Student: The target is a DUF1918 domain-containing protein from Nocardioidaceae: MDNEPNVILRGGPADGEVRRLPELGEPMPYEDEGGGSITYFDTGETAEQAGVALRVYEPHRRPG

The starting antibody Fv, numbered sequentially along each chain, is: VH: QVKLVESGGGVVQPGRSLRLSCEASGFKFRGAAMHWVRQAPGKGLEWVAVILSGEGFAYYADSVKGRFTISRDNSKNTVFMQMDSLRAEDTAVYYCHRERSSISNEPGYWGQGTLVTVSS VL: DIQMTQSPSTLSASVGDRVTITCRASQSISSYLAWYQQKAGKAPKLLIYKASSLESGVPSRFSGSGSETDFTLTISSLQPDDVATYYCQQYNSLPLTFGQGTKVEIK

Predicted complex (target, then binder):
Amino acid sequence: MDNEPNVILRGGPADGEVRRLPELGEPMPYEDEGGGSITYFDTGETAEQAGVALRVYEPHRRPG
Amino acid sequence: QVKLVESGGGVVQPGRSLRLSCEASGFKFRGAAMHWVRQAPGKGLEWVAVILSGEGFAYYADSVKGRFTISRDNSKNTVFMQMDSLRAEDTAVYYCHRERSSISNEPGYWGQGTLVTVSS
Amino acid sequence: DIQMTQSPSTLSASVGDRVTITCRASQSISSYLAWYQQKAGKAPKLLIYKASSLESGVPSRFSGSGSETDFTLTISSLQPDDVATYYCQQYNSLPLTFGQGTKVEIK
Repeated sequence: MDNEPNVILRGGPADGEVRRLPELGEPMPYEDEGGGSITYFDTGETAEQAGVALRVYEPHRRPG
Repeated sequence: QVKLVESGGGVVQPGRSLRLSCEASGFKFRGAAMHWVRQAPGKGLEWVAVILSGEGFAYYADSVKGRFTISRDNSKNTVFMQMDSLRAEDTAVYYCHRERSSISNEPGYWGQGTLVTVSS
Repeated sequence: DIQMTQSPSTLSASVGDRVTITCRASQSISSYLAWYQQKAGKAPKLLIYKASSLESGVPSRFSGSGSETDFTLTISSLQPDDVATYYCQQYNSLPLTFGQGTKVEIK
């Protein structure tokens, strides 16, 4: 329960990664390997990995 | 294309440990759920464990909980399974299996398996 | 846990015959069902996913149907290359579970 994943990231440097956010709906900050920062946002869509329902988050585009 | 290669199987006595590895290659995929599925000689298929991508969330069949630990090293595209307190009923070919994509749980690709024999 | 029951356990048929294997889930799995073919000494090979979607490279004589609890794998015209054991597998929920297998032989 408290260790259950709830988010999957689609696109950007963390594409395909599964995470646990304390509060769904809140933006998720992410720092990529290049030192840049990017924010993932709740899309409202649901996906599945291993039968686990996950809210899809996608990056907020930033100037490169 | 996609290739999964298991290793680490062997013959061990009950109560001992083994560590299995599954190396993945041939895809540009960042992460996928990775499963272990086993098949005892002459028997059917039994799901053992899964590790999700990212932070290493894992789930286990009841028959192995507390004895087996699945882990992954994403930099090497490798999944591991530490098998402790092995029992005769753990004797099986262990297959590594990758889900089709990171955002769906459909089945995908299988390795050729590694044999674990637990006998006195 | 969701139990998967296959029928028959063994099936013997002639080349060219239509072969049907059934799989029943102990509770609804929607369409989250896969069919595998396994030849002696080999890893399972995916044939069908999502109950009816044919995996790339699988001959079109294989088809799947069904939803909820009752599923069928059909081989429209059995070929010698189809001698194998076939498994259904639900992936609706953990733990993932397989049917006990159906061994298909040529008469």

Tutor: All structures and binding effects here come from computation, not measurement.

Student: H:Asn105, in CDR-H3, hydrogen-bonds to the target's Glu48 and packs against Glu48, Gln49 and Ala50. Would H:N105S hurt binding?

Tutor: No, it should help, actually. Serine keeps a hydrogen bond to Glu48, and both it and H:Ile103 gain backbone bonds to that residue. A smaller polar side chain probably lets the loop settle against the target strand. This becomes the baseline.

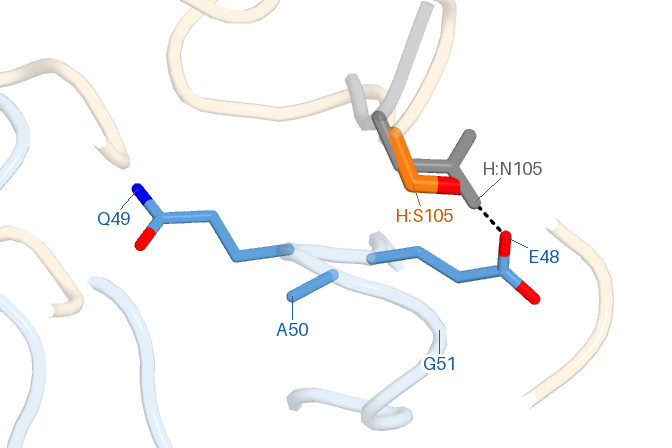
H:N105S beside target Glu48, Gln49 and Ala50, with the old side chain gray, the new one orange and target residues blue. In every panel, a dashed line is a polar contact in that particular model; the text follows the consensus of the predictions, so the two can differ.

Student: H:Ala33 rests on Gln49, while H:Phe57 covers the target's Asn3 to Pro5 and Val18 to Arg20. With H:A33T/H:F57H, does the binder become less sticky?

Tutor: Yes, far less sticky by prediction, and no reliable binding arrangement emerges. Threonine may crowd Gln49, or the more polar histidine may suit Pro5 and Val18 poorly.

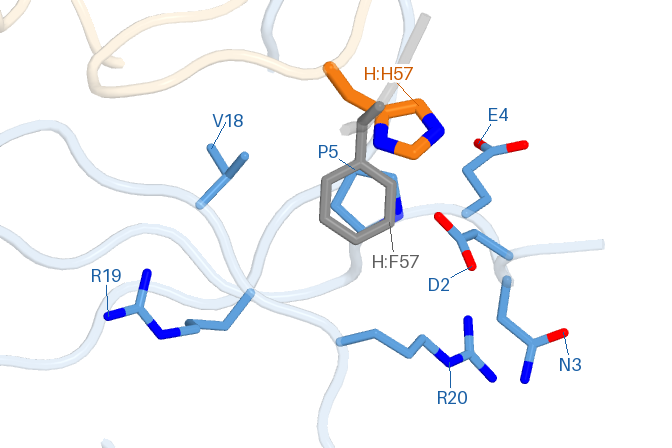
H:F57H with target Asn3 to Pro5 and Val18 to Arg20.

Student: In CDR-H3, H:Glu99 hydrogen-bonds to Ala50's backbone, and H:Ser102's backbone bonds to Gln49. Briefly: H:E99L/H:S102Y and binding?

Tutor: Predicted to impair it. Leucine only grazes Ala50, tyrosine only grazes Glu48, and the backbone bonds from H:Ile103 and H:Ser104 to Glu48 disappear. Leucine cannot replace glutamate's hydrogen bond, and the bulky ring may displace the loop.

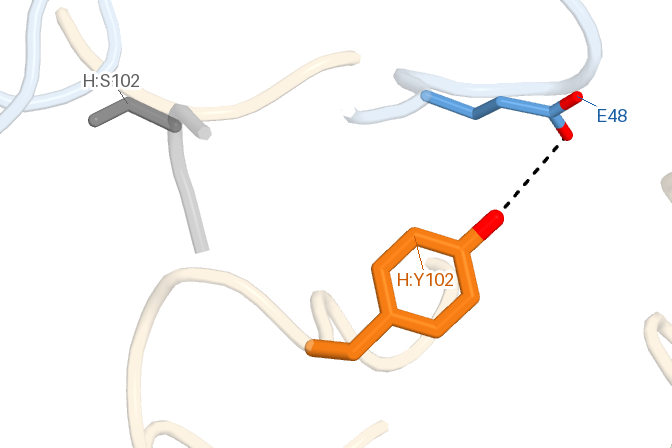
H:S102Y near target Glu48, with the old binder laid onto the new pose.

Student: H:Ala32, in CDR-H1, has no lasting target contact. I wonder whether H:A32S makes a weaker binder.

Tutor: Not weaker, just about equivalent in the prediction. Serine makes no lasting contact either, so its hydroxyl presumably has little to offer. The baseline stays.

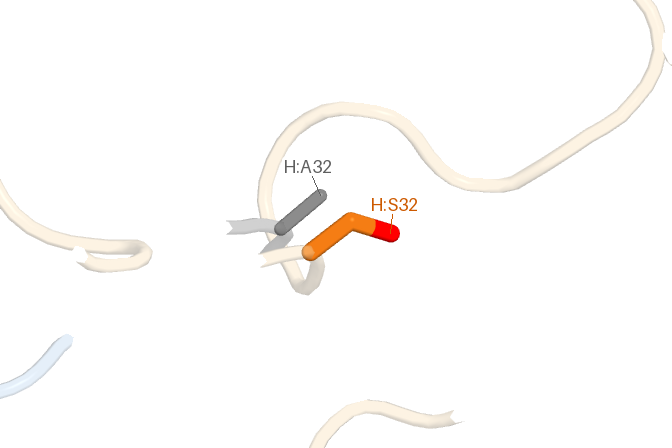
H:A32S, with no target residue close enough to draw.

Student: H:Gly56 brushes Asn3, and H:Ser105 bonds to Glu48 while packing against Gln49 and Ala50. Would H:G56A/H:S105I hurt?

Tutor: Yes, it's predicted to hurt badly, leaving no dependable pose. Isoleucine puts a branched, nonpolar group where serine hydrogen-bonded, and alanine may restrict the CDR-H2 turn. Either could be responsible.

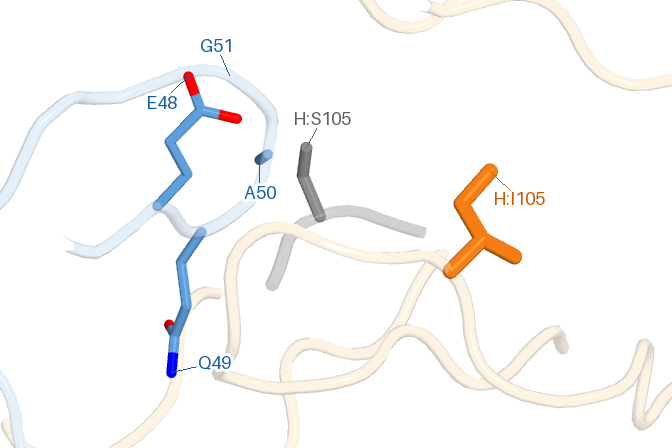
H:S105I laid onto the earlier pose, beside target Glu48 to Gly51.

Student: H:Phe57, in CDR-H2, spans Asn3 to Pro5 and Val18 to Arg20. Is the H:F57I variant less sticky?

Tutor: Yes, it's expected to be less sticky. Of that patch, isoleucine holds only Pro5. Being hydrophobic seems insufficient here; a broad, flat ring can bridge both target segments.

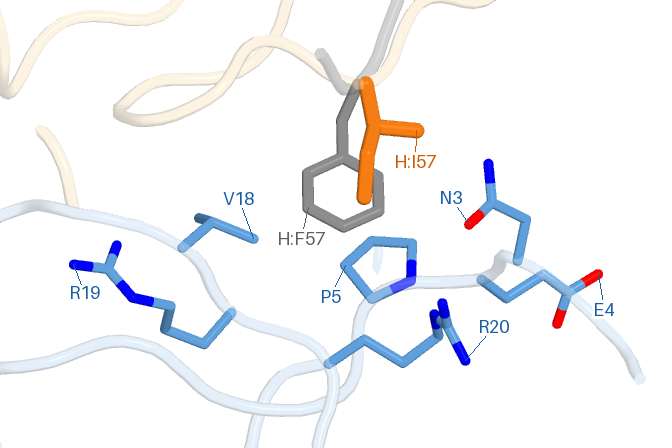
H:F57I with target Asn3 to Pro5 and Val18 to Arg20.

Student: H:Lys28 forms a salt bridge with Asp15, and H:Val50 packs against the target's Ala50. Briefly: H:K28R/H:V50L and binding?

Tutor: A large predicted impairment. Arginine reaches Glu17 and the backbones of Pro13 and Asp15, but leucine scarcely meets Ala50. H:Ser53 loses its bonds to Gln49, and H:Glu99 its bond to Ala50. The new contacts at the edge apparently cannot offset a disturbed center.

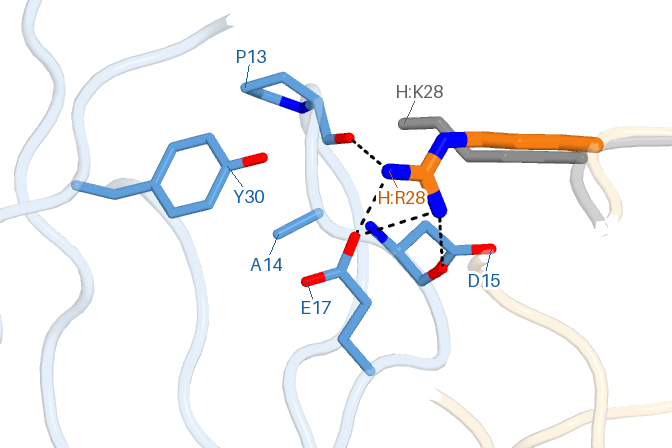
H:K28R near target Pro13, Asp15 and Glu17, with the old binder laid onto the new pose.

Student: H:Tyr59 lightly touches Asn3, Glu4 and Pro5 in the baseline. Does H:Y59F make a weaker binder?

Tutor: Not weaker, just about equal as modelled. Phenylalanine skims Pro5 and Val52, suggesting the hydroxyl matters little in this design. The baseline stands.

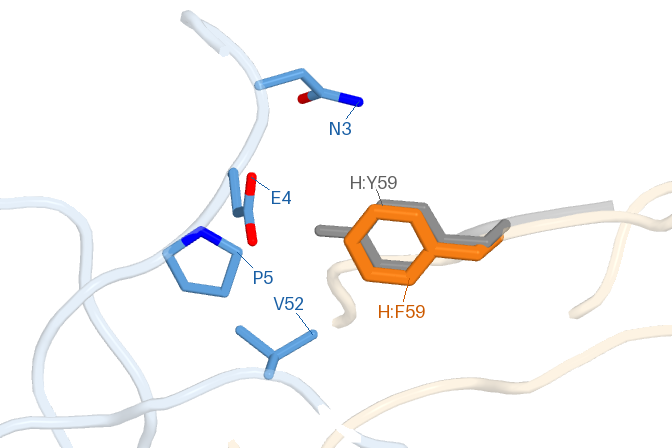
H:Y59F near target Asn3, Glu4, Pro5 and Val52.

Student: H:Ser53 hydrogen-bonds to Gln49 and Gly16's backbone, and H:Ser102's backbone also bonds to Gln49. Would H:S53I/H:S102P hurt?

Tutor: Yes, it's predicted to hurt severely, with no trustworthy complex. Isoleucine lacks a hydroxyl, and proline lacks a backbone NH and stiffens the loop. Together they may dismantle the polar network around Gln49.

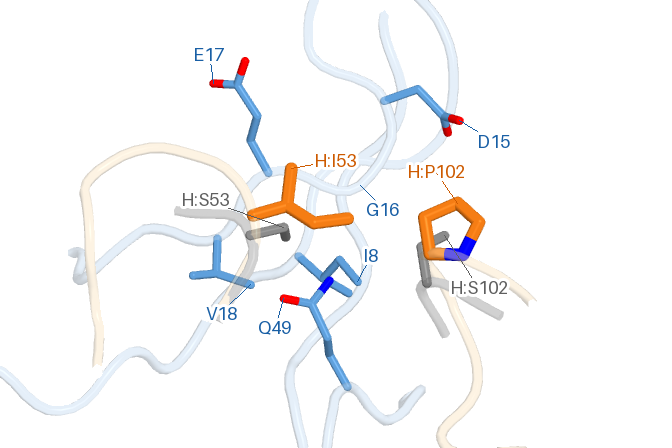
H:S53I/H:S102P with target Gly16, Val18 and Gln49.

Student: Beside H:Ser53, with its bonds to Gly16 and Gln49, H:Gly54 just brushes Val18. With H:S53N/H:G54F, is the binder less sticky?

Tutor: No, it's predicted to become stickier. The pose shifts: asparagine only grazes Val18, while the new phenylalanine covers Asn3 to Pro5 and Val18 to Arg20, taking Val18 from H:Phe57. H:Lys28 switches its salt bridge to Glu17. Ring packing may contribute, though neither change is isolated. Both enter the baseline.

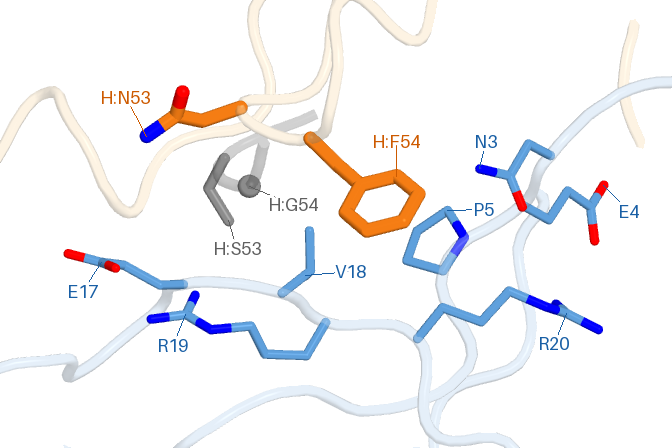
H:S53N/H:G54F with target Asn3 to Pro5 and Glu17 to Arg20.

Student: H:Phe57 now packs against Glu4, Pro5 and Val52. L:Tyr91, in CDR-L3, lies on Glu48 and shares a backbone bond with Gly51. Briefly: H:F57I/L:Y91W and binding?

Tutor: Expected to impair it. Isoleucine packs only against Asn3, and tryptophan moves to Ala50 without the Gly51 bond. This fits the earlier cost of losing H:Phe57, though tryptophan may share the blame.

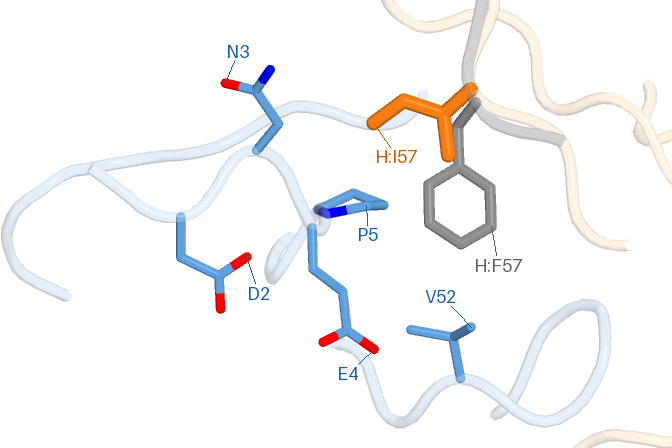
H:F57I with target Asn3, Glu4, Pro5 and Val52.

Student: H:Gly31 skims Asp15 to Glu17, and H:Phe54 covers Asn3 to Pro5 and Val18 to Arg20. I wonder whether H:G31T/H:F54G weakens the binder.

Tutor: Not weaker; stronger, in fact, by prediction. The pose shifts again. Threonine packs against Asp15 and Gly16, and its backbone bonds to Gln49. Glycine merely brushes Val18, but H:Leu52 now packs there, and H:Lys28 and H:Arg30 engage Asp15. A better-seated CDR-H1 may explain the gain, and the ring at H:54 appears dispensable. This is the new baseline.

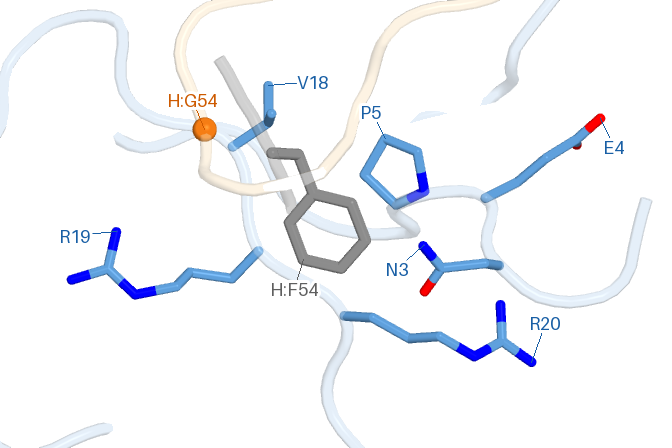
H:F54G with target Asn3 to Pro5 and Val18 to Arg20.

Student: L:Ser93, in CDR-L3, makes only glancing contact with Gly51. Would L:S93G hurt?

Tutor: Yes, it's predicted to hurt. Glycine has no lasting contact, and H:His35 and H:Tyr59 lose their packing on Ala50 and Glu4, although CDR-H3 gains backbone bonds. Extra loop flexibility is a possible cause.

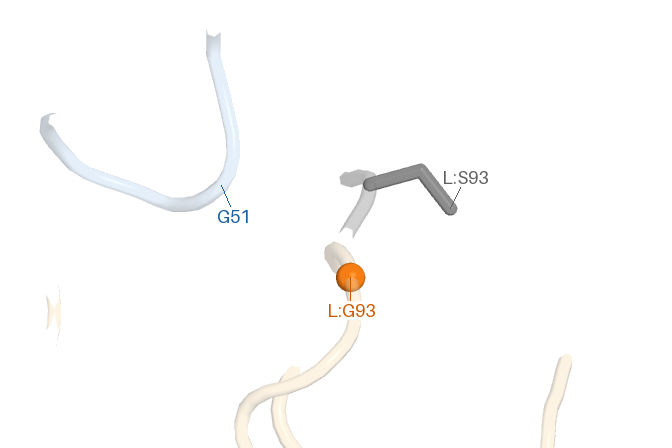
L:S93G near target Gly51.

Student: H:Arg30 hydrogen-bonds to Asp15's backbone. H:Ser102 now packs against Glu48 and bonds to its backbone. Is H:R30Q/H:S102R less sticky?

Tutor: Yes, much less sticky in the model. The new arginine keeps the Glu48 contacts, but glutamine only brushes Asp15 and Gly16, and L:Leu96 leaves Ala50. Losing a positive charge beside an acidic loop may matter, as may added bulk in CDR-H3.

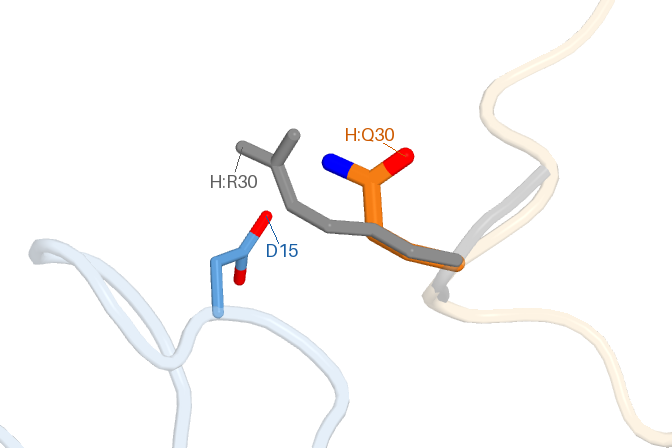
H:R30Q near target Asp15.

Student: H:Glu106, in CDR-H3, has no lasting target contact. Briefly: H:E106Y and binding?

Tutor: Predicted to impair it greatly. Tyrosine makes no lasting contact either, yet H:Tyr59, L:Leu94 and L:Leu96 lose their packing on Glu4, Val52 and Ala50. Direct contacts don't explain this; glutamate may support the loop's shape.

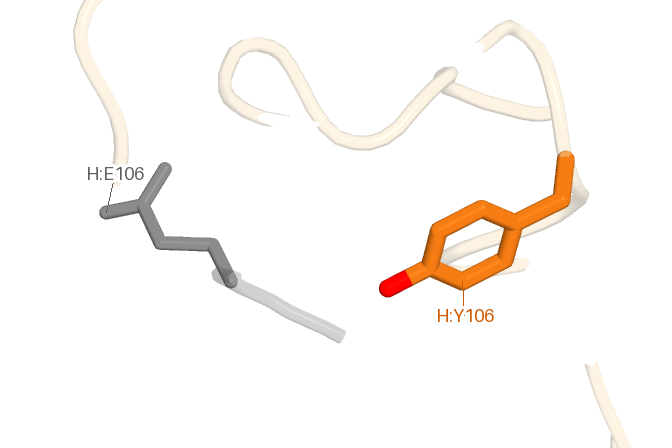
H:E106Y with the old binder laid onto the new pose and no target residue close enough to draw.

Student: H:Glu55 has no steady contact in this baseline, and L:Tyr91 packs against Glu48. Does H:E55V/L:Y91V make a weaker binder?

Tutor: Not weaker, just about equivalent by prediction. H:Val55 stays off the target and L:Val91 grazes Gly51. L:Tyr32 gains a hydrogen bond to Glu48, perhaps compensating for the lost ring. Neither change is kept.

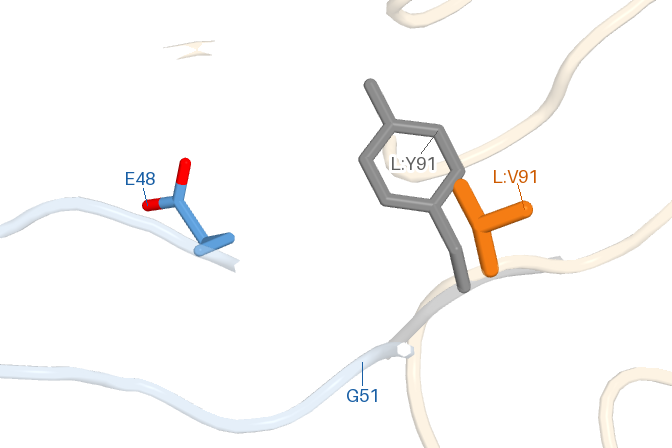
L:Y91V near target Glu48 and Gly51.

Student: L:Tyr91 lies on Glu48, and L:Leu96 on Ala50. Would L:Y91T/L:L96S hurt?

Tutor: No, likely no real effect. Threonine skims Gly51, serine makes no lasting contact, and some packing on Ala50, Glu4 and Val52 goes elsewhere too. These light-chain side chains seem to contribute little. The baseline holds.

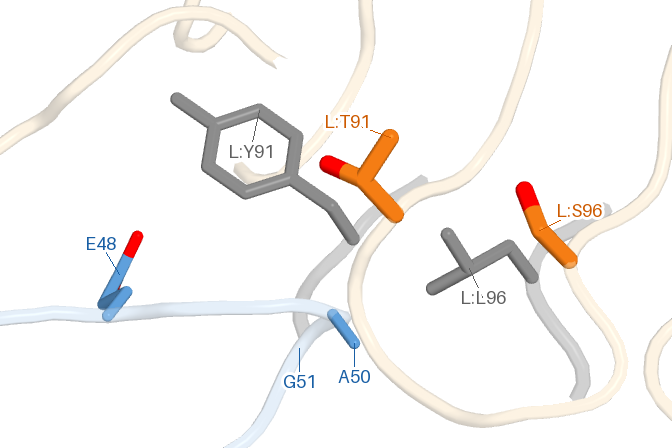
L:Y91T/L:L96S near target Glu48, Ala50 and Gly51.

Student: H:Thr31 packs against Asp15 and Gly16, with a backbone bond to Gln49. H:Ile103 sits on Ile8, Arg10 and Ala47. Is H:T31S/H:I103L less sticky?

Tutor: Yes, far less sticky, the predictions say. Serine keeps the bond but loses the packing, and leucine loses Ile8 and Arg10. New backbone bonds to Glu48 don't rescue it. Both old side chains are beta-branched, a shape that may fit these surfaces better, though their contributions can't be separated.

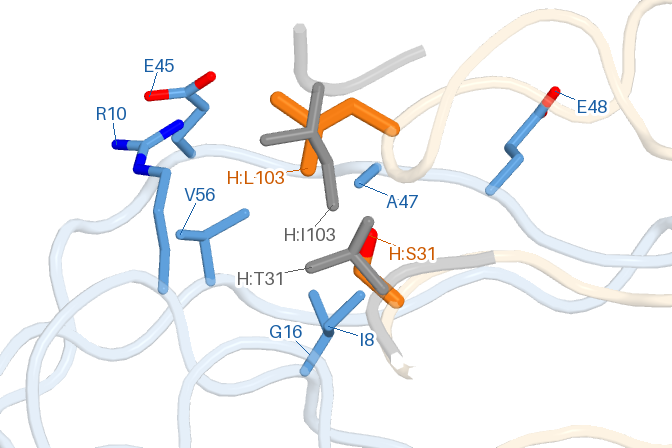
H:T31S/H:I103L with target Ile8, Arg10, Gly16, Ala47 and Glu48.

Student: Which design comes out best overall?

Tutor: The one carrying H:G31T/H:S53N/H:N105S. It has a confidently modelled interface and is predicted to bind far better than the start: VH: QVKLVESGGGVVQPGRSLRLSCEASGFKFRTAAMHWVRQAPGKGLEWVAVILNGEGFAYYADSVKGRFTISRDNSKNTVFMQMDSLRAEDTAVYYCHRERSSISSEPGYWGQGTLVTVSS VL: DIQMTQSPSTLSASVGDRVTITCRASQSISSYLAWYQQKAGKAPKLLIYKASSLESGVPSRFSGSGSETDFTLTISSLQPDDVATYYCQQYNSLPLTFGQGTKVEIK

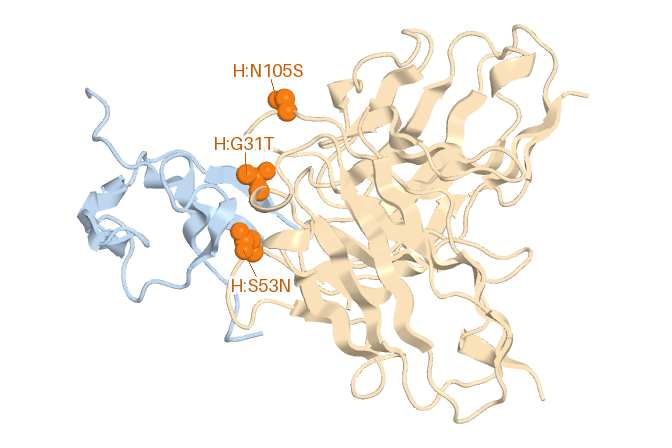
The final complex, with the target pale blue, the binder pale orange and side chains that differ from the start as orange spheres.

Student: What does this target want from a binder?

Tutor: The predictions favor a close heavy-chain fit around the target's Glu48 to Ala50, with small polar serines at H:102 and H:105, glutamate at H:99 bonding to Ala50's backbone, and compact H:Ala33 and H:Val50. Around Asp15 and Gly16, they favor positive H:Lys28 and H:Arg30 with threonine at H:31. H:Asn53 pairs its backbone with Val18, an aromatic ring at H:57 bridges Pro5 and Val18, and isoleucine at H:103 covers Ile8, Arg10 and Ala47. Much of this evidence comes from paired changes, with H:Phe57 and H:Ser105 supported individually.

They favor avoiding bulky or nonpolar replacements around Gln49 and Ala50, and preserving H:Glu106 and L:Ser93 despite their scant contact. L:91 and L:96 appear to tolerate smaller side chains, but extra hydrogen bonds don't reliably make up for lost heavy-chain packing.